# Designing a nanobody against a WYL domain-containing protein

Target, a WYL domain-containing protein: MNGLIAAAIEQRRLLKLVYSAGSRIVEPHVYGRTSDSKELLRCYQLAGESASRHRAGWKLLRARDVAAIEVLDVRFEPRAGYKPGDPAIRQVFARV

Starting nanobody, numbered sequentially like the target: EVQLVESGGGLVQAGGSLRLSCAASGSISNRILLRWYRQAPGKQRELVASIISADDTNYVDSVKGRFTISRDNAENTLYLQMNSLKPEDTAVYYCWDLRYDPTVRQYWGQGTQVTVSS

Here is the predicted structure of the unmutated complex.
Amino acid sequence: MNGLIAAAIEQRRLLKLVYSAGSRIVEPHVYGRTSDSKELLRCYQLAGESASRHRAGWKLLRARDVAAIEVLDVRFEPRAGYKPGDPAIRQVFARV
Amino acid sequence: EVQLVESGGGLVQAGGSLRLSCAASGSISNRILLRWYRQAPGKQRELVASIISADDTNYVDSVKGRFTISRDNAENTLYLQMNSLKPEDTAVYYCWDLRYDPTVRQYWGQGTQVTVSS
């Protein structure tokens, strides 16, 4: 379990998530574990690090693939259309 | 150096309308998220509305159906159309800009006063 992801959800703060292919700026909504022990983060992506590829929208990300995490000092409110029940996430660590 | 300059505030009677503008400097390609906030006397600053794109806007419940956030990328300008104004909308309104520059940074305008008389 990644404590920074959980804390950001509880505090409703934006995250910068660094992957090998680049960074994402997201609103983290639900973080938890699947039945096969994978950790997933349901979030609304605001931006990718490539300026030419702004792909806002809902994403389901693997926590294992995240190389670095920065909790930003920017809050958010849960998105309209957010659905707290994700059948893939069997054990919820944090939700908005 | 990013600068945000609000305009369009003023005194208006209840039921009236105002349109706030926020002119921004810098490249529009680096902007992530734009918002309007407001702060009434003696209260904490609160979110009013957010926009990523014309199809991706969000509002607090107290302004839904009355306020419309929009942006004009050609003019590098953020707008807030405020209709059916109420005395409780009286506040200083701030525009806010989140962008990559070169890290993620947030910028605030100076604020513009909106006063709604009964």
């Amino acid at each position: 379990m990644n404590g920074l992801i959980a804390a950001a959800i509880e505090q409703r703060r934006l995250l910068k998530l660094v992957y090998s292919a680049g960074s994402r700026i997201v609103e983290p909504h639900v973080y938890g574990r699947t039945s096969d022990s994978k950790e997933l983060l349901r979030c609304y992506q605001l931006a990718g690090e490539s300026a030419s590829r702004h792909r806002a929208g809902w994403k389901l990300l693997r926590a294992r693939d995240v190389a670095a995490i920065e909790v930003l000092d920017v809050r958010f409110e849960p998105r309209a259309g957010y659905k707290p029940g994700d059948p893939a996430i069997r054990q919820v660590f944090a939700r908005v | 150096e990013v600068q945000l300059v609000e305009s369009g505030g003023g005194l208006v009677q209840a039921g009236g309308s105002l349109r706030l503008s926020c002119a921004a400097s810098g490249s529009i390609s680096n902007r992530i998220l734009l918002r309007w906030y407001r702060q009434a006397p003696g209260k904490q600053r609160e979110l009013v509305a957010s926009i990523i794109s014309a199809d991706d806007t969000n509002y607090v419940d107290s302004v839904k159906g009355r306020f419309t956030i929009s942006r004009d990328n050609a003019e590098n300008t953020l707008y807030l159309q405020m209709n059916s104004l109420k005395p409780e909308d009286t506040a200083v309104y701030y525009c806010w800009d989140l962008r990559y520059d070169p890290t993620v940074r947030q910028y605030w305008g100076q604020g513009t006063q909106v006063t709604v008389s009964s």

All structures and binding outcomes here are model predictions, and experiments might show something different.

## Trial 1: Tyr100 to Asp

Tyr100, in the nanobody's CDR3, only grazes the target's Ser23 and Ile25. Replacing it with Asp is predicted to be advantageous, and this variant becomes the parent. Asp100 forms a salt bridge with target Lys16 and packs against Ile25, although the nanobody's Val104 loses its own Ile25 contact. The charge pair probably makes better use of this spot than a loosely placed ring.

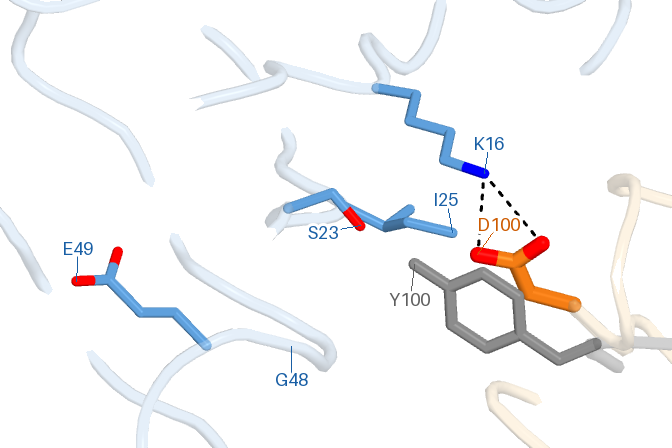
Tyr100 to Asp near Lys16, Ser23 and Ile25, with the old side chain gray, the new one orange and target residues blue. Each close-up shows one of several predicted models, with close polar atoms joined by dashes; the discussion ignores those that don't recur across predictions.

## Trial 2: Asp56 to Leu and Pro102 to Leu

In CDR2, Asp56 hydrogen-bonds to and packs against target Tyr44 and forms a salt bridge with Arg79; Pro102 in CDR3 brushes Lys16. Predicted binding is reduced, so the parent stays. Both leucines make only glancing contacts, and the nanobody's Gln106 stops packing against target Val74. Losing Asp56's polar bonds is the likeliest cause, though the mutations are not separated.

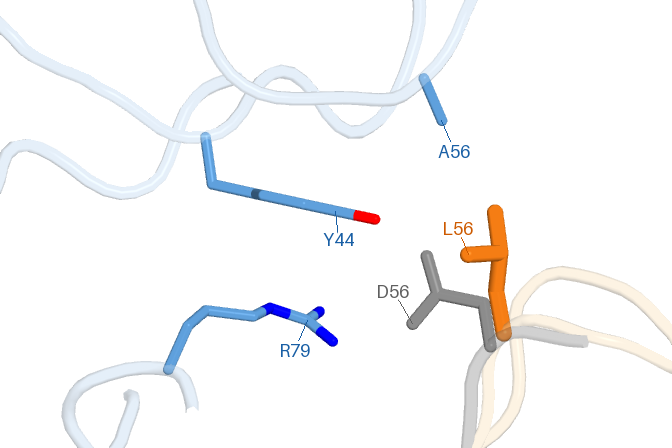
Asp56 to Leu beside target Tyr44, Ala56 and Arg79.

## Trial 3: Asp100 to Ser

The parent's Asp100 pairs with target Lys16 and rests on Ile25. Serine is expected to hurt. It keeps no stable target contact, and the nanobody's Gln106 again leaves Val74. A short, neutral side chain apparently cannot stand in for the carboxylate.

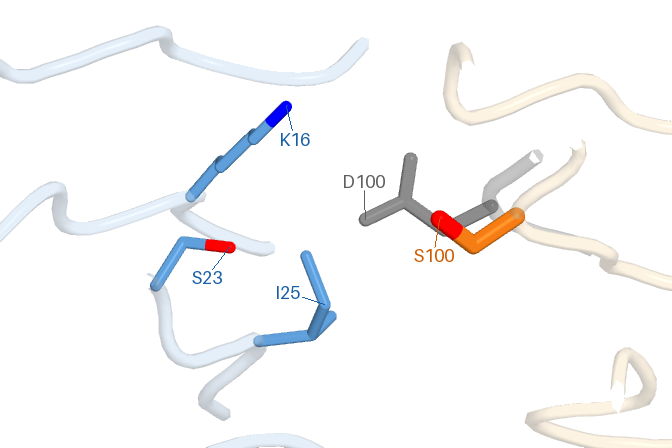
Asp100 to Ser near target Lys16, Ser23 and Ile25.

## Trial 4: Leu33 to Ile and Leu98 to Asn

Leu33 in CDR1 lightly touches target Leu46, while Leu98 in CDR3 skims Leu14 and Val74. The pair is predicted to be severely damaging, and the nanobody can no longer be placed reliably. A polar amide may suit this hydrophobic patch poorly, but the altered branching at position 33 could also contribute.

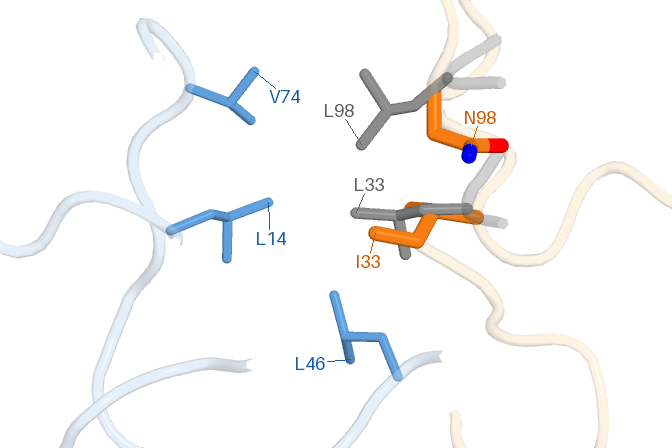
Leu33 to Ile and Leu98 to Asn, overlaid on the parent's pose by target Leu14, Leu46 and Val74.

## Trial 5: Leu98 to Pro and Asp100 to Trp

These mutations replace both the leucine near target Leu14 and Val74 and the aspartate paired with Lys16. Predicted binding falls sharply, with no trustworthy arrangement of the complex. Tryptophan cannot form the salt bridge and proline may distort CDR3; either could be responsible.

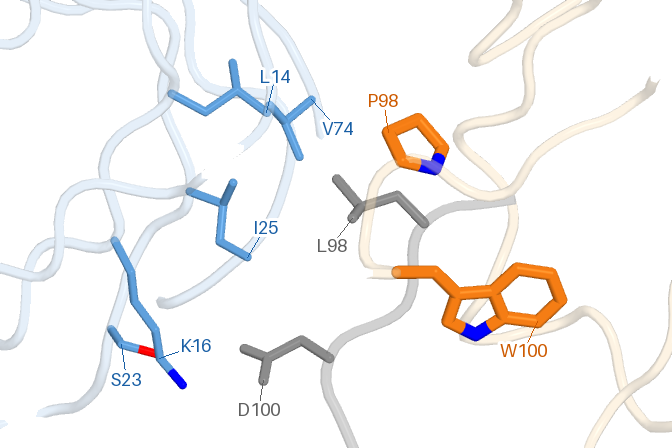
Leu98 to Pro and Asp100 to Trp, overlaid on the parent's pose near target Leu14, Lys16, Ile25 and Val74.

## Trial 6: Asp100 to Thr

Threonine takes over from the aspartate that contacts target Lys16 and Ile25. This is predicted to destabilize the complex. Thr100 finds no lasting partner, and the nanobody also loses the packing of Ile32 on Ile25 and Gln106 on Val74. As with serine, a hydroxyl seems a poor substitute for charge.

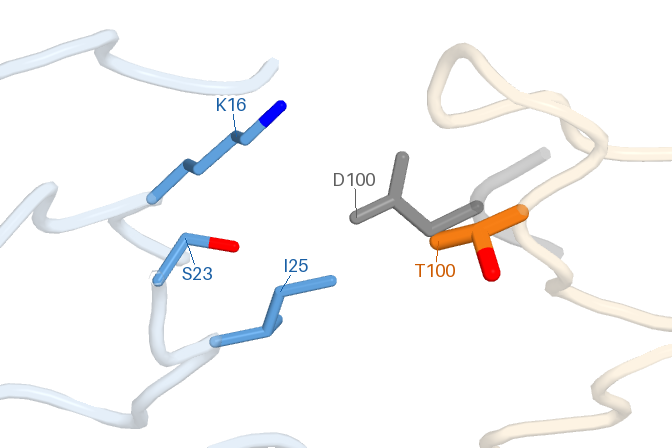
Asp100 to Thr beside target Lys16, Ser23 and Ile25.

## Trial 7: Ile52 to Gln and Leu98 to Ile

Ile52 in CDR2 lies against target Leu46 and Ala56, and Leu98 grazes Leu14 and Val74. Together the mutations are expected to hurt badly, leaving the binding mode uncertain. Glutamine may be too long and polar for its site, or position 98 may need leucine's particular shape.

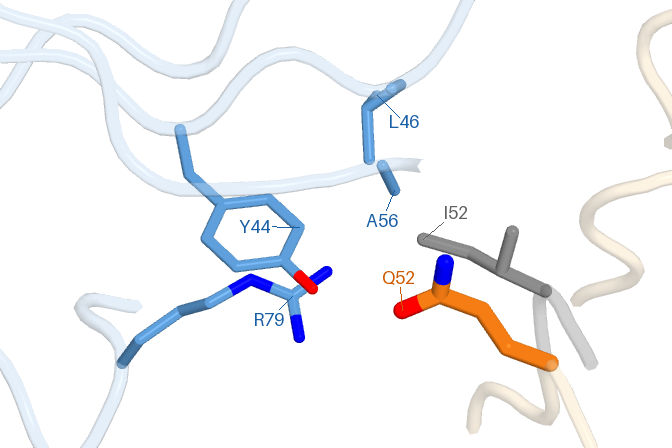
Ile52 to Gln near target Tyr44, Leu46, Ala56 and Arg79.

## Trial 8: Asp100 to Leu

Here a similarly branched hydrocarbon replaces the carboxylate facing target Lys16 and Ile25. Predicted binding is reduced. Leu100 merely brushes Lys16, which suggests that aspartate's charge matters more than its shape.

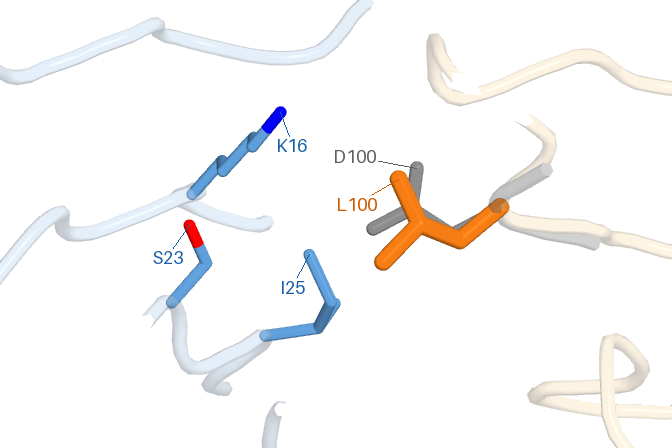
Asp100 to Leu near target Lys16, Ser23 and Ile25.

## Trial 9: Arg35 to Tyr and Gln106 to Met

The nanobody's Arg35 and Gln106 hydrogen-bond to the target backbone at Arg75 and Asp73, respectively, and Gln106 also packs against Val74. Changing both is predicted to be highly damaging, and no dependable docking emerges. These bonds may align the nanobody along the target's loop, but their separate contributions are unknown.

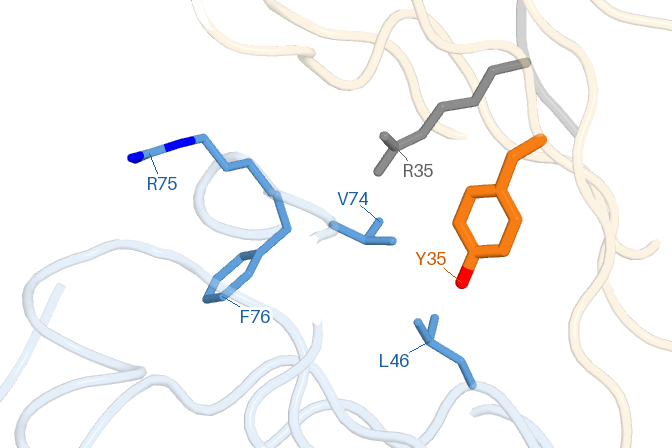
Arg35 to Tyr near target Leu46, Val74, Arg75 and Phe76.

## Trial 10: Asn58 to Gln

Asn58 in CDR2 has no persistent contact with the target. Glutamine is expected to help, and the variant becomes the parent. Gln58 hydrogen-bonds to the backbone of target Glu77 and packs against Arg79. One extra methylene seems to bring the same amide within reach.

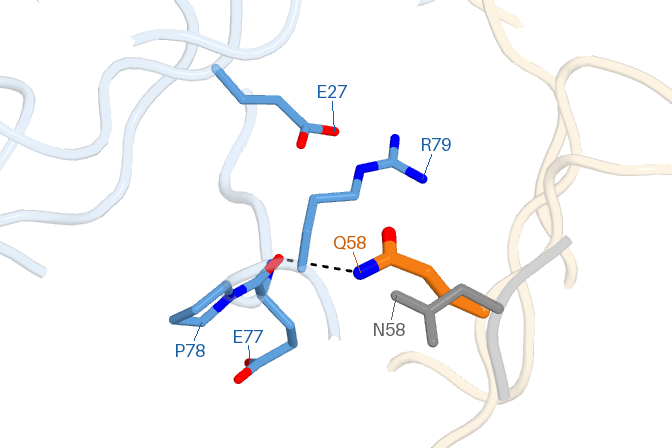
Asn58 to Gln beside target Glu77, Pro78 and Arg79.

## Trial 11: Pro102 to Tyr

Pro102 makes only marginal contact with target Lys16. Tyrosine is predicted to be tolerated without a clear gain, so the parent is kept. It too just brushes Lys16, while the nanobody's Asp100 loses its packing on Ile25. Position 102 probably lies too far out to matter much.

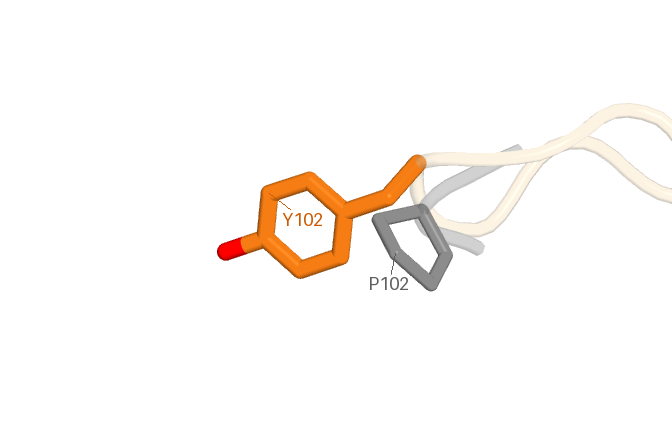
Pro102 to Tyr, with no target residue close enough to draw.

## Trial 12: Trp96 to Arg

Trp96 in CDR3 packs against target Val74. Arginine is predicted to destabilize the complex greatly, and its geometry becomes uncertain. A flexible, charged side chain is presumably a poor replacement for a broad ring against valine.

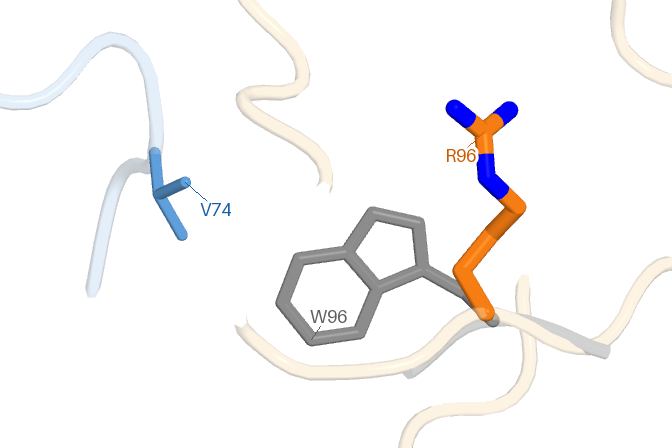
Trp96 to Arg, overlaid on the parent's pose beside target Val74.

## Trial 13: Leu33 to Phe

In the current parent, Leu33 lightly touches target Leu14 and Leu46. Predicted binding is much reduced with phenylalanine. Yet Phe33 packs against both leucines, so the contacts do not explain the loss. The rigid ring might crowd its neighbors.

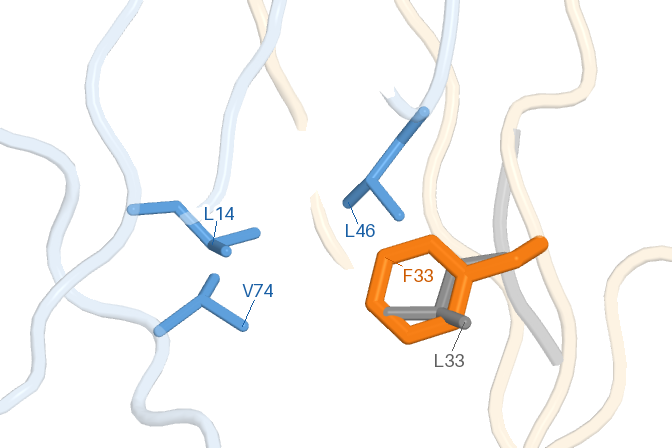
Leu33 to Phe among target Leu14, Leu46 and Val74.

## Trial 14: Ile32 to Val and Ile52 to Thr

Ile32 in CDR1 packs against target Ile25, Leu46 and Ala47, and Ile52 against Leu46 and Ala56. Predicted binding is improved, and both mutations enter the parent. Val32 keeps all three contacts, while Thr52 now rests on Tyr44 and Leu46. The nanobody's Leu33 also settles onto Leu46, though Asp56 loses its salt bridge to Arg79. Smaller side chains may allow a closer fit, but neither mutation can be credited alone.

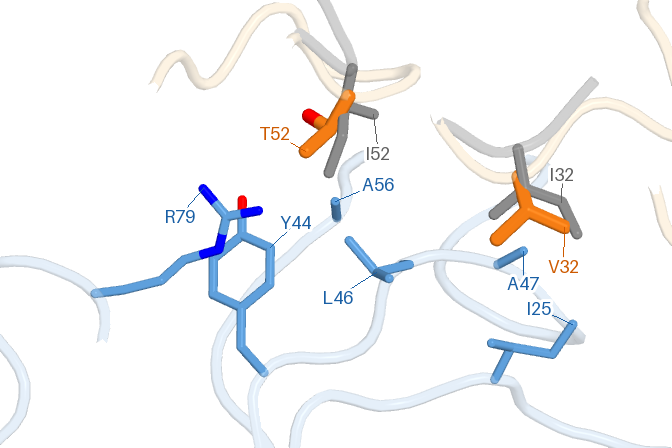
Ile32 to Val and Ile52 to Thr near target Ile25, Tyr44, Leu46, Ala47 and Ala56.

## Trial 15: Leu98 to Asp

Leu98, still in light contact with target Leu14 and Val74, is now changed alone. Aspartate is predicted to be very damaging, and no credible placement remains. A charge beside these hydrophobic residues probably loses water without gaining a partner.

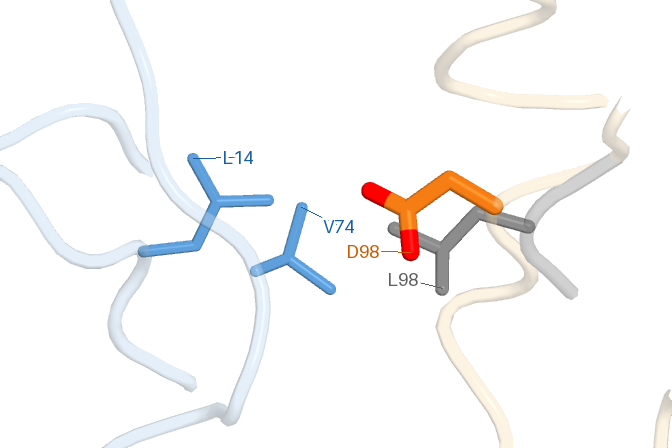
Leu98 to Asp, overlaid on the parent's pose near target Leu14 and Val74.

## Trial 16: Leu98 to Arg

The same leucine, beside target Leu14 and Val74, takes the opposite charge. This is expected to hurt severely, again leaving the docking unresolved. Despite its sparse contacts, Leu98 may seal the hydrophobic patch or support CDR3, a role that would also fit the losses in the paired trials.

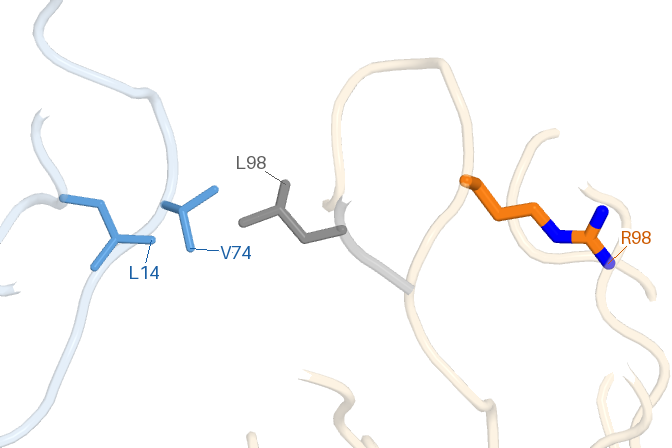
Leu98 to Arg, overlaid on the parent's pose near target Leu14 and Val74.

## Trial 17: Arg35 to Ile and Asp100 to Tyr

Arg35 bonds to the backbone of target Arg75, and Asp100 contacts Lys16 and Ile25. Predicted binding drops steeply, with no reliable model of the complex. Neither replacement can reproduce its predecessor's polar bond. The starting design docks with Tyr100, which casts suspicion on Ile35 without isolating it.

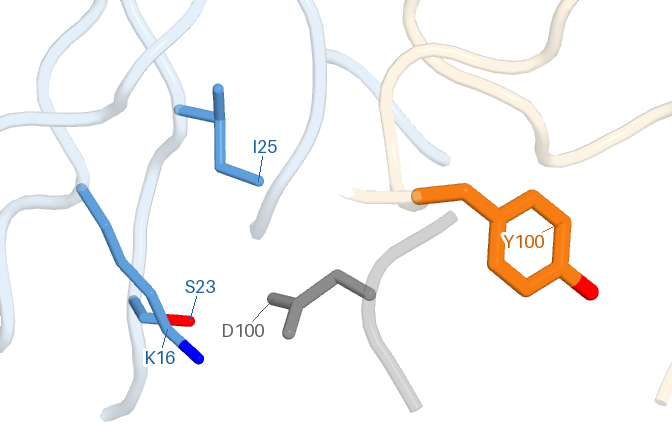
Asp100 to Tyr, overlaid on the parent's pose near target Lys16, Ser23 and Ile25.

## Trial 18: Thr52 to Lys

Thr52 sits against target Tyr44 and Leu46. Lysine is predicted to destabilize the complex substantially. The nanobody adopts a different pose, in which Lys52 only grazes target Ala56. The site appears to prefer compact, uncharged residues, consistent with the earlier glutamine variant.

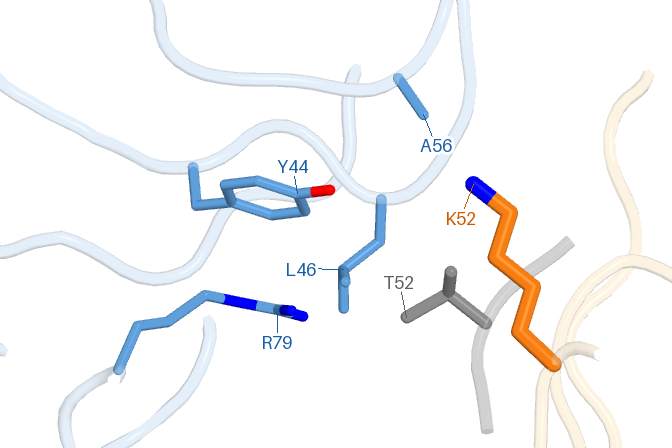
Thr52 to Lys near target Tyr44, Leu46, Ala56 and Arg79.

## Trial 19: Leu33 to Met

Leu33 now packs against target Leu46. With methionine, predicted binding is essentially unchanged, and the parent stays. Met33 preserves the contact, perhaps because a flexible chain adapts where phenylalanine cannot.

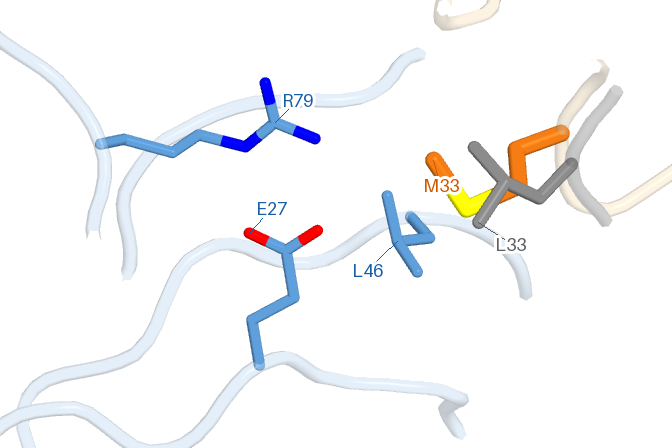
Leu33 to Met near target Glu27, Leu46 and Arg79.

## The nanobody with Val32, Thr52, Gln58 and Asp100

The best design is the parent from trial 14, with a confidently modelled interface and predicted binding far better than at the start.

Its sequence: EVQLVESGGGLVQAGGSLRLSCAASGSISNRVLLRWYRQAPGKQRELVASITSADDTQYVDSVKGRFTISRDNAENTLYLQMNSLKPEDTAVYYCWDLRDDPTVRQYWGQGTQVTVSS

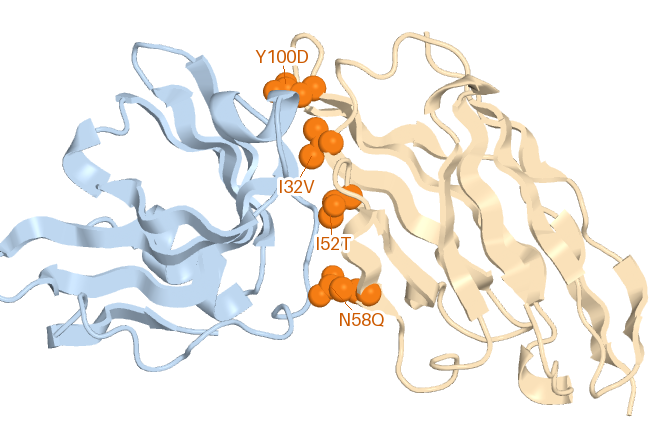
The whole final complex, with the target pale blue, the nanobody pale orange and the mutated side chains as orange spheres.

## What this target wants from a binder

The predictions favor modestly sized side chains over the target's strand residues Ile25, Tyr44, Leu46 and Ala47: Val32 together with Thr52, and Leu or Met at 33. The nanobody's Trp96, Leu98 and Val104 supply further hydrophobic contact around target Leu14, Leu72 and Val74, and Ala54 rests on target Ala56.

Around this packing, they favor Asp100 opposite target Lys16, and Gln58, long enough to reach the backbone of Glu77 and Pro78. The hydrogen bonds from Asp56 to target Tyr44, Arg35 to the Arg75 backbone and Gln106 to the Asp73 backbone look worth keeping, although those residues are only tested in pairs. Position 102 appears more permissive.

The models argue against neutral residues at nanobody position 100, either charge at 98, arginine at 96, lysine at 52 and phenylalanine at 33.